# Substitutions in a nanobody against a lysozyme inhibitor

The target was the membrane-bound inhibitor of C-type lysozyme from Paracoccus homiensis.

Target sequence: MRLNRKPFPMLRIALSLCISAMPVHAGIGLSIPLDPTAQVTSATYGCDGGDPFTVQFINDQDNNLALLPVDGSSRIFVNVIAASGARYVSGAYEWWIKGDQATLTTLTSGNQRHCSRLPTTD

Starting nanobody, numbered sequentially along the chain: QVQLVESGGGLVQAGASLRLSCAASGSSGAINPVQMGWYRQAPGKQRELVAAILGNGRNKNYADSVKGRFTISRDRAKNMVYLQMNSLKPEDTAVYYCNFIYFDGGGLGESWGQGTQVTVSS

Predicted complex (target, then binder):
């Protein structure tokens, strides 16, 4: 007559499940409430150096954003007034578009990448 | 493609006012502007930005030579852009062009009007 206290197998399994169920903290998502006229438009650019990339334009009546990768990270750019073409800024970066040409500038260094809009393939 | 028609130019005396209008029309659907603006070109000079307004209707910019005298505005529902020109000077004499930068499904498009003459006599 012995109450066999062998909690270690069940405790090990429970401990393993607790460790394996530990949440992995991912980044925070952002939801922007856009008005019903909101549109997402995309264009793909080929640049000097590196692979082509897609720019997503997200806009409604009050908001105009561009999403593009810079240094391996997707960044949100905000439309600002330009003397010519369309100008988008994100911290120290500028994305400038005129016709089929675009320029990515690092404002702190003046370093520029020259890009062209690629034709849509289907 | 977006088509632009300017109106409201003419011959006026120094100190007078004029209001330029720019009507935008598309082939189908709503026009979704990124930036709208008025440019001018005097004989023998390069085209220069006079005033710009972002698609949100709030962010505006003016050339130094026209600040306090000219006002850009838009009517979103009518796809109209206006330039109110007060206290006109002989040096404001130029052909005035309307410009739209807009989303065209594959990226950004740009349209220019044919221009309207403004002549300011002393």
């Amino acid at each position: 007559m012995r109450l066999n206290r062998k909690p270690f197998p069940m405790l090990r399994i429970a401990l393993s499940l607790c460790i394996s169920a530990m949440p992995v903290h991912a980044g925070i998502g952002l939801s922007i409430p856009l008005d019903p006229t909101a549109q997402v438009t995309s264009a793909t650019y080929g640049c000097d150096g590196g692979d082509p990339f897609t720019v997503q334009f997200i806009n409604d009546q009050d908001n105009n954003l561009a999403l593009l990768p810079v240094d391996g990270s997707s960044r949100i750019f905000v439309n600002v007034i330009a003397a010519s073409g369309a100008r988008y800024v994100s911290g120290a970066y500028e994305w400038w578009i005129k016709g089929d040409q675009a320029t990515l500038t690092t404002l702190t260094s003046g370093n520029q990448r020259h890009c062209s809009r690629l034709p849509t393939t289907d | 493609q977006v088509q632009l028609v300017e109106s409201g130019g003419g011959l006026v005396q120094a100190g007078a006012s004029l209001r330029l209008s720019c009507a935008a029309s598309g082939s189908s659907g709503a026009i979704n502007p990124v930036q709208m603006g008025w440019y001018r070109q005097a004989p023998g000079k390069q085209r220069e930005l006079v005033a710009a307004i972002l698609g949100n209707g709030r962010n505006k910019n003016y050339a130094d030579s026209v600040k306090g005298r000219f006002t850009i505005s838009r009517d979103r529902a009518k796809n109209m852009v206006y330039l109110q020109m007060n206290s006109l000077k002989p040096e404001d004499t130029a052909v005035y062009y309307c410009n739209f930068i807009y989303f065209d499904g594959g990226g950004l498009g740009e349209s220019w009007g044919q221009g309207t003459q403004v002549t300011v006599s002393s």

All structures and binding effects described here were computed, and none was measured.

## N32G, L54A, N61Y and I101D

Predicted binding after N32G, L54A, N61Y and I101D was greatly reduced, so the starting design remained the running best. In CDR1, Asn32 had hydrogen-bonded to the target's Gln39 and Asn59, whereas glycine held no lasting contact. In CDR2, Leu54 had covered target Asn79, Val80 and Ile81; alanine only grazed Ile81, while Tyr61 lay against it as the asparagine had. In CDR3, Asp101 gave up most of the isoleucine's contact with target Gly85. Lost hydrogen bonds and a poorly accommodated charge were plausible costs, but their shares could not be separated.

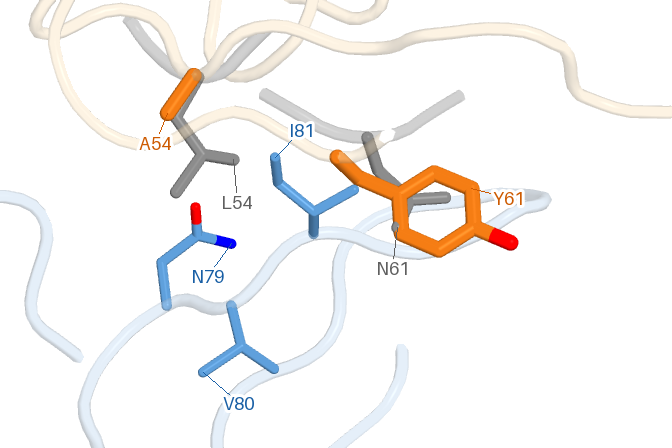
L54A and N61Y beside target Asn79, Val80 and Ile81, with old side chains in gray, new ones in orange and target residues in blue. Throughout, dashed lines are the polar contacts of just the one model drawn; the text counts only contacts that most of the models share.

## N59D

When N59D was introduced into the nanobody, predicted binding improved, and the substitution was carried forward. This CDR2 residue only brushed target Ile81, whether as asparagine or aspartate, so the contacts did not explain the gain. The added negative charge may have acted at longer range or on the loop itself.

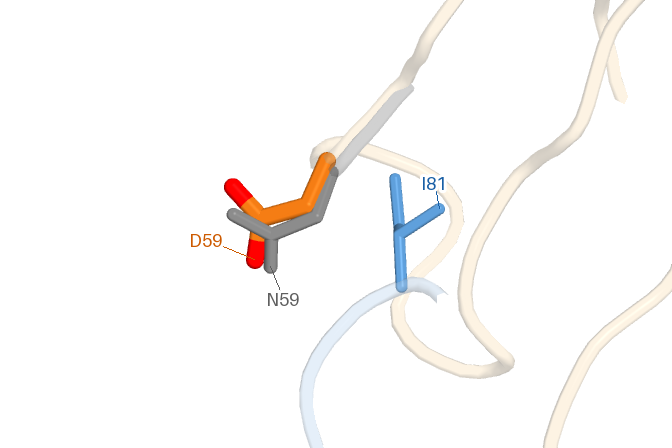
The nanobody's N59D substitution near target Ile81.

## L54S, K60T, D104E and G107E

With L54S, K60T, D104E and G107E, modelled binding was better, and all four joined the running best. In CDR3, Gly107 had skimmed target Thr41 and Arg117; glutamate lay along Arg117 and formed a salt bridge with it, although the neighbouring Gly106 lost its backbone hydrogen bond to that arginine. Position 104 still made no persistent contact.

In CDR2, Ser54 kept only Ile81 of the leucine's three target partners, and Thr60 stayed as peripheral as the lysine. CDR1 meanwhile gained contacts: Asn32 settled against target Asn59, Val34 met target Asn79, and the Pro33 backbone hydrogen-bonded to target Asn64. The new charge pair was an attractive explanation, but it was not tested alone.

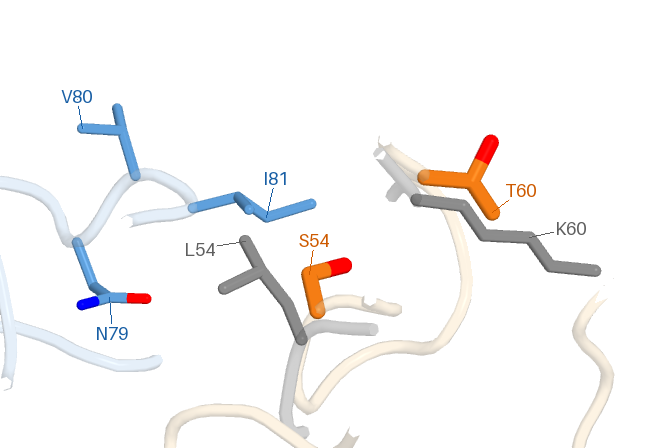
L54S and K60T with target Asn79, Val80 and Ile81.

## I101T

The I101T variant was predicted to bind about as strongly as the running best and was not adopted. By this stage Ile101 in CDR3 only grazed target Gly85 and Ala86, and threonine still grazed Gly85. Elsewhere, the binder's Phe103 and Leu108 picked up target Ile97 and Gly85, respectively, while Ser54 eased off target Ile81. So marginal a position apparently had room for a smaller, more polar side chain.

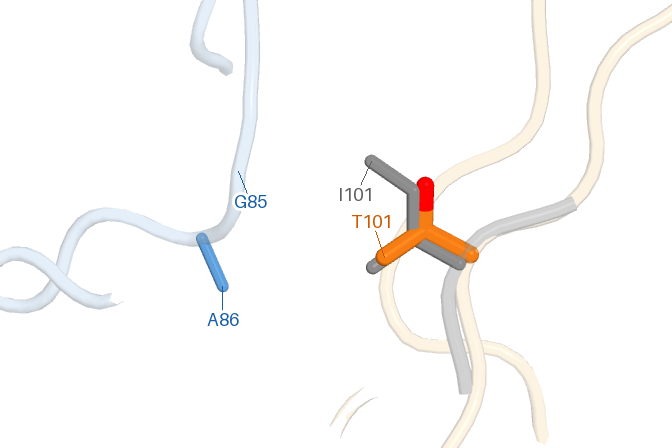
I101T next to target Gly85 and Ala86.

## N32D and G55Y

For the variant with N32D and G55Y, computed binding strength fell. Asn32 had hydrogen-bonded to both the backbone and side chain of target Thr37 while resting on Asn59 and Asp60. Aspartate lay against target Gln39 and Asn59 without those bonds, consistent with exchanging an amide, which can donate hydrogen bonds, for a carboxylate, which cannot. Tyr55 in CDR2 made fuller contact with target Gln61 than glycine had, but the binder's Val34, Ser54 and Gly105 all lost interactions. Either substitution could have been responsible, and neither was kept.

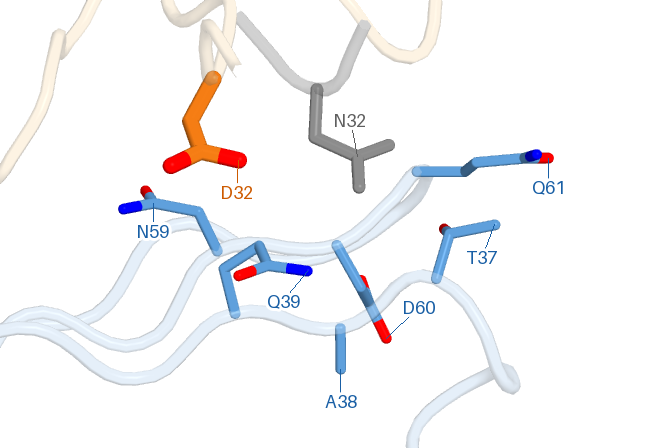
N32D among target Thr37, Gln39, Asn59, Asp60 and their neighbours.

## A30H

Predicted binding after A30H was reduced, and alanine stayed. Its methyl group in CDR1 had sat against target Thr37, whereas histidine only brushed Thr37 and Gln39. The hydrogen bonds from Asn32 to the target's Thr37 side chain and from the Pro33 backbone to target Asn64 also disappeared, suggesting that the larger ring displaced the loop.

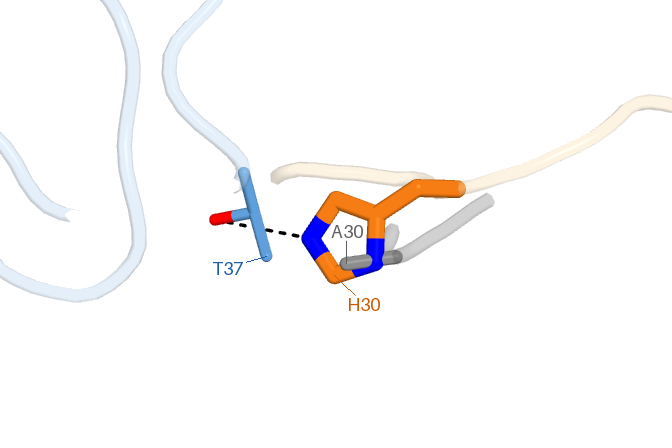
A30H beside target Thr37.

## F103A

When F103A was introduced into the running best, modelled binding declined. Phe103 in CDR3 had rested against target Phe57, an aromatic pairing that shields nonpolar surface from water. Alanine hardly reached the target, with only glancing contacts at Thr41 and Asn59. The binder's Leu108 shifted from target Ala86 to Phe57 and Tyr88, apparently without making up for the ring, and Gly105 lost its backbone hydrogen bond to target Thr41. Phenylalanine was retained.

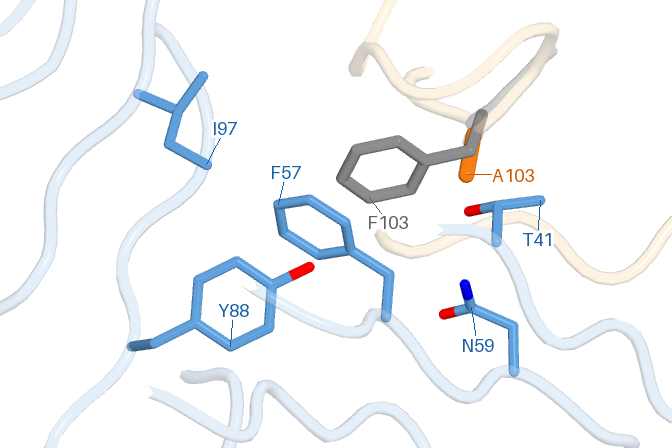
F103A with target Thr41, Phe57, Asn59, Tyr88 and Ile97.

## L108F

With L108F, predicted binding was worse, and the variant was set aside. Both side chains at this CDR3 position lay against target Ala86 and Ile97, so the local contacts offered little explanation. Farther away, Asn32 exchanged its hydrogen bond to the target's Thr37 side chain for one to Gln39 and left Asp60, while Ser54 drew back from target Ile81. A flat, rigid ring may have fitted the hydrophobic patch less comfortably than leucine.

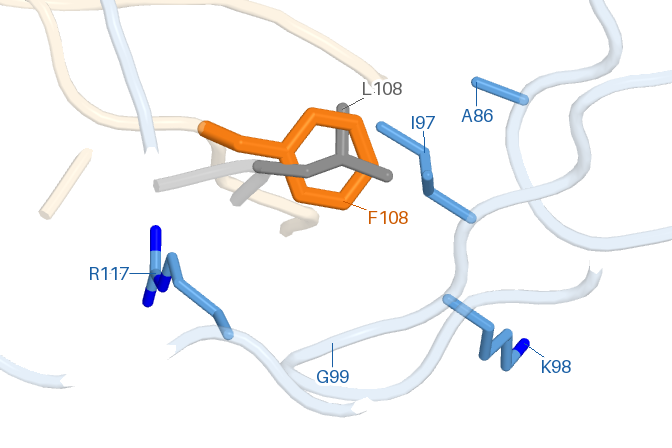
L108F with target Ala86, Ile97 and surrounding residues.

## N56A, D59S, F103L and G106H

In the variant carrying N56A, D59S, F103L and G106H, computed binding was far weaker than in the running best. In CDR2, Ala56 still touched target Asp62 but lacked the asparagine's hydrogen bond to its backbone. Ser59 stayed at the fringe of target Ile81, replacing the aspartate that had helped earlier.

In CDR3, Leu103 kept contact with target Phe57 and added Asn59. Gly106 had skimmed the target around Thr41 to Ala43, whereas histidine hydrogen-bonded to the Ser42 backbone and reached Thr120. These new contacts evidently did not offset the combined costs, and all four substitutions were dropped.

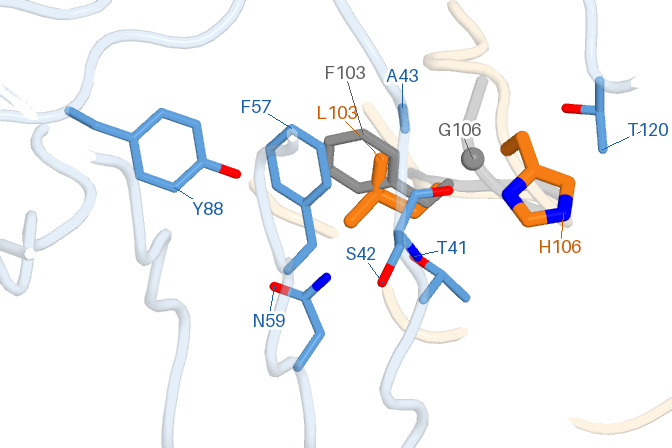
G106H and F103L with target residues including Ser42, Phe57, Asn59 and Thr120.

## L108R

For the L108R variant, predicted binding strength fell sharply, and leucine stayed. The complex could not be modelled reliably, so there were no new contacts to interpret. Leucine had occupied the nonpolar surface of target Ala86 and Ile97. An arginine there would probably be costly to strip of water, and might also be repelled by the target's nearby Lys98 and Arg117.

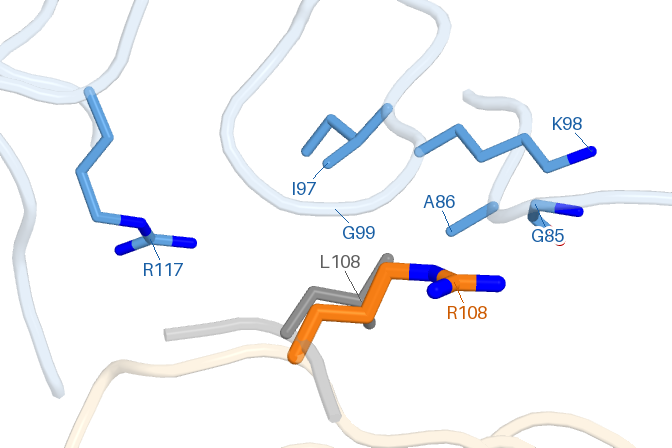
L108R with target Ala86, Ile97, Lys98, Arg117 and their neighbours.

## P33L and L108P

Modelled binding after P33L and L108P was reduced, and neither was kept. Leu33 only grazed target Asn64, to which the proline's backbone had hydrogen-bonded, and the adjacent Asn32 lost its hold on target Thr37 and Asp60. Pro108 lay against target Arg117 instead of Ala86 and Ile97. The binder gained a hydrogen bond from Arg76 to target Gln61 and contact between Phe103 and target Asn59, but with both CDR1 and CDR3 disturbed, the decline could not be assigned to one substitution.

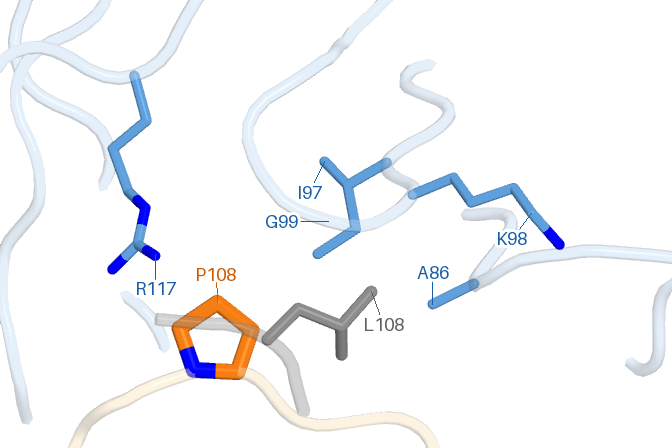
L108P near target Ala86, Ile97 and Arg117.

## F103T

When F103T was introduced into the running best, predicted binding declined steeply, and the variant was discarded. No dependable binding geometry emerged. A short, polar, beta-branched side chain was presumably a poor partner for target Phe57, against which the phenylalanine had lain, though no contacts were available to show why threonine was more damaging than alanine.

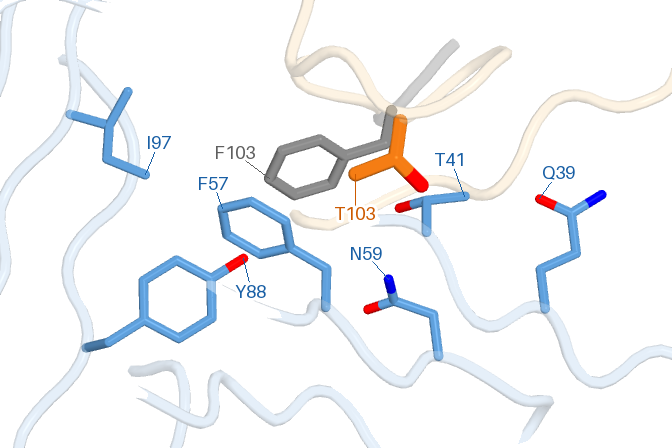
F103T with target Phe57, Tyr88, Ile97 and nearby residues.

## P33T, Q35M, A52W and G106Y

With P33T, Q35M, A52W and G106Y, computed binding was much worse, and the running best stood. The nanobody could not be placed on the target with any certainty. Previously, the Pro33 backbone had hydrogen-bonded to target Asn64, and Gln35 to the backbone of target Ala82, a bond methionine is ill equipped to replace. Ala52 in CDR2 and Gly106 in CDR3 had lightly touched the target, so large aromatic rings may have crowded the interface. None of these possibilities was isolated.

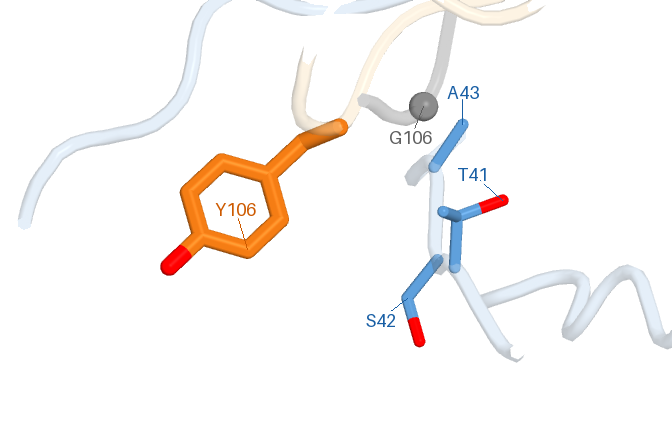
G106Y beside target Thr41, Ser42 and Ala43.

## I53L and G109R

In the variant with I53L and G109R, predicted binding was stronger than in the running best, and both were carried forward. Leu53 in CDR2 brushed target Ile81 just as isoleucine had, and neither glycine nor arginine at position 109 in CDR3 made lasting contact. The contacts left the improvement unexplained, although an effect on loop conformation was possible.

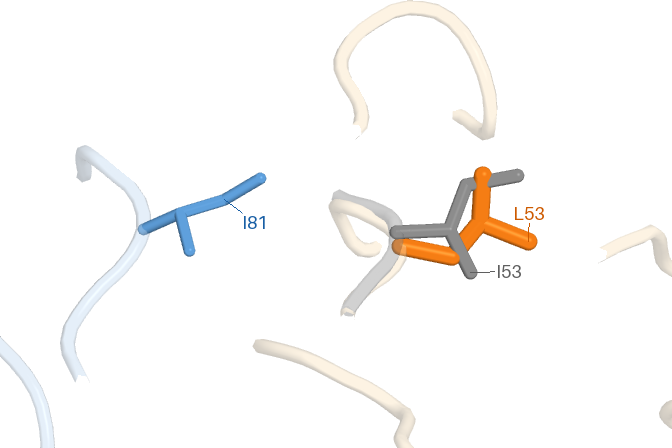
I53L near target Ile81.

## Q35V

For the Q35V variant, modelled binding strength dropped markedly, so glutamine was retained. Gln35 in CDR1 had done two jobs, lying against target Ile81 and hydrogen-bonding to the Ala82 backbone. Valine, shorter and without an amide, did neither, and framework Leu49 also came away from target Ala83. The binder's Ile101 and Leu108 gained contact with target Gly85 without rescuing the variant. Both the reach and the polar tip of glutamine probably mattered.

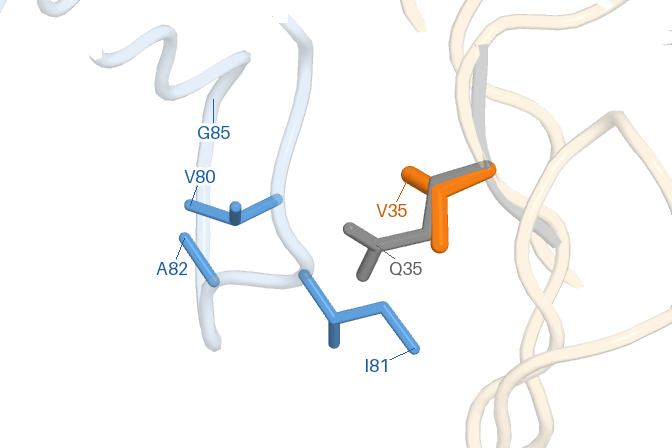
Q35V with target Val80, Ile81, Ala82 and Gly85.

## I31Y, L53V, N56D and E107R

Predicted binding after I31Y, L53V, N56D and E107R was reduced, and none was adopted. Tyr31 in CDR1 lost the isoleucine's contact with target Thr37, and the binder's Ser28 and Asn32 lost hydrogen bonds to target Gln39 and Thr37, respectively. Val53 remained at the edge of target Ile81.

Asp56 gave up the hydrogen bond to the backbone of target Asp62 and set one negative charge beside another. Arg107 likewise replaced the salt bridge to target Arg117 with a close pair of positive charges. New salt bridges formed from Arg107 to target Asp100 and from framework Arg76 to target Asp62, but repulsion and the loosened CDR1 may together have outweighed them.

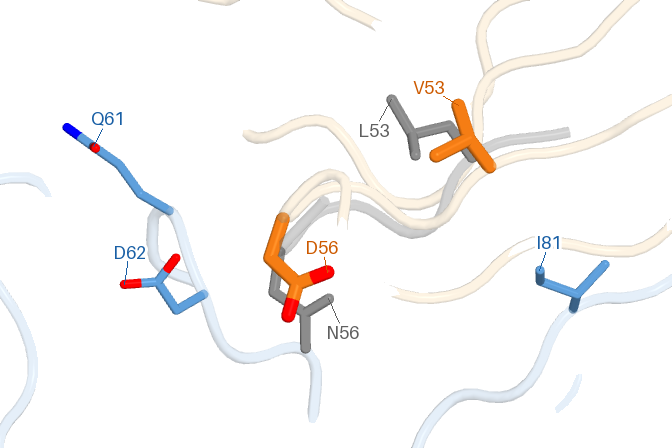
N56D and L53V with target Gln61, Asp62 and Ile81.

## The design with I53L, L54S, N59D, K60T, D104E, G107E and G109R

The best design overall carried these seven substitutions. It was predicted to bind far better than the starting nanobody, and its interface was modelled with confidence.

Final sequence: QVQLVESGGGLVQAGASLRLSCAASGSSGAINPVQMGWYRQAPGKQRELVAALSGNGRDTNYADSVKGRFTISRDRAKNMVYLQMNSLKPEDTAVYYCNFIYFEGGELRESWGQGTQVTVSS

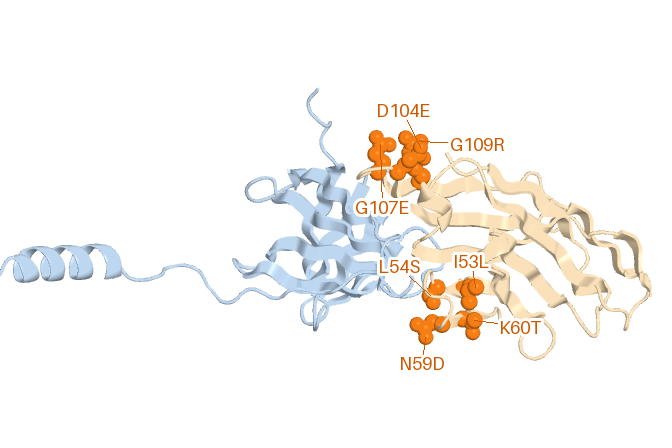
The final complex, with the target in pale blue, the nanobody in pale orange and side chains that differ from the start as orange spheres.

## What the predictions favored

Single substitutions gave the clearest guidance. The predictions favored glutamine at binder position 35, reaching across target Ile81 to the Ala82 backbone, phenylalanine at 103 against target Phe57, and leucine at 108 on target Ala86 and Ile97. They also preferred a small alanine at 30 beside target Thr37 and, for unclear reasons, aspartate at binder position 59. Position 101 tolerated threonine.

Evidence from combined substitutions was less direct. It favored neutral, hydrogen-bonding asparagines at binder positions 32 and 56, facing target Thr37 and Asp62, and glutamate at 107 opposite target Arg117. The binder's Leu53 and Arg109 were favored as a pair despite scant contact. Salt bridges from Arg58 to target Asp62 and from Glu110 to target Lys98 were present at both start and finish, but were never tested.

The changes to avoid, on these predictions, were shortening the binder's Gln35 or Phe103, enlarging Ala30, replacing Leu108 with an aromatic or positively charged side chain, and probably placing like charges beside target Asp62 or Arg117.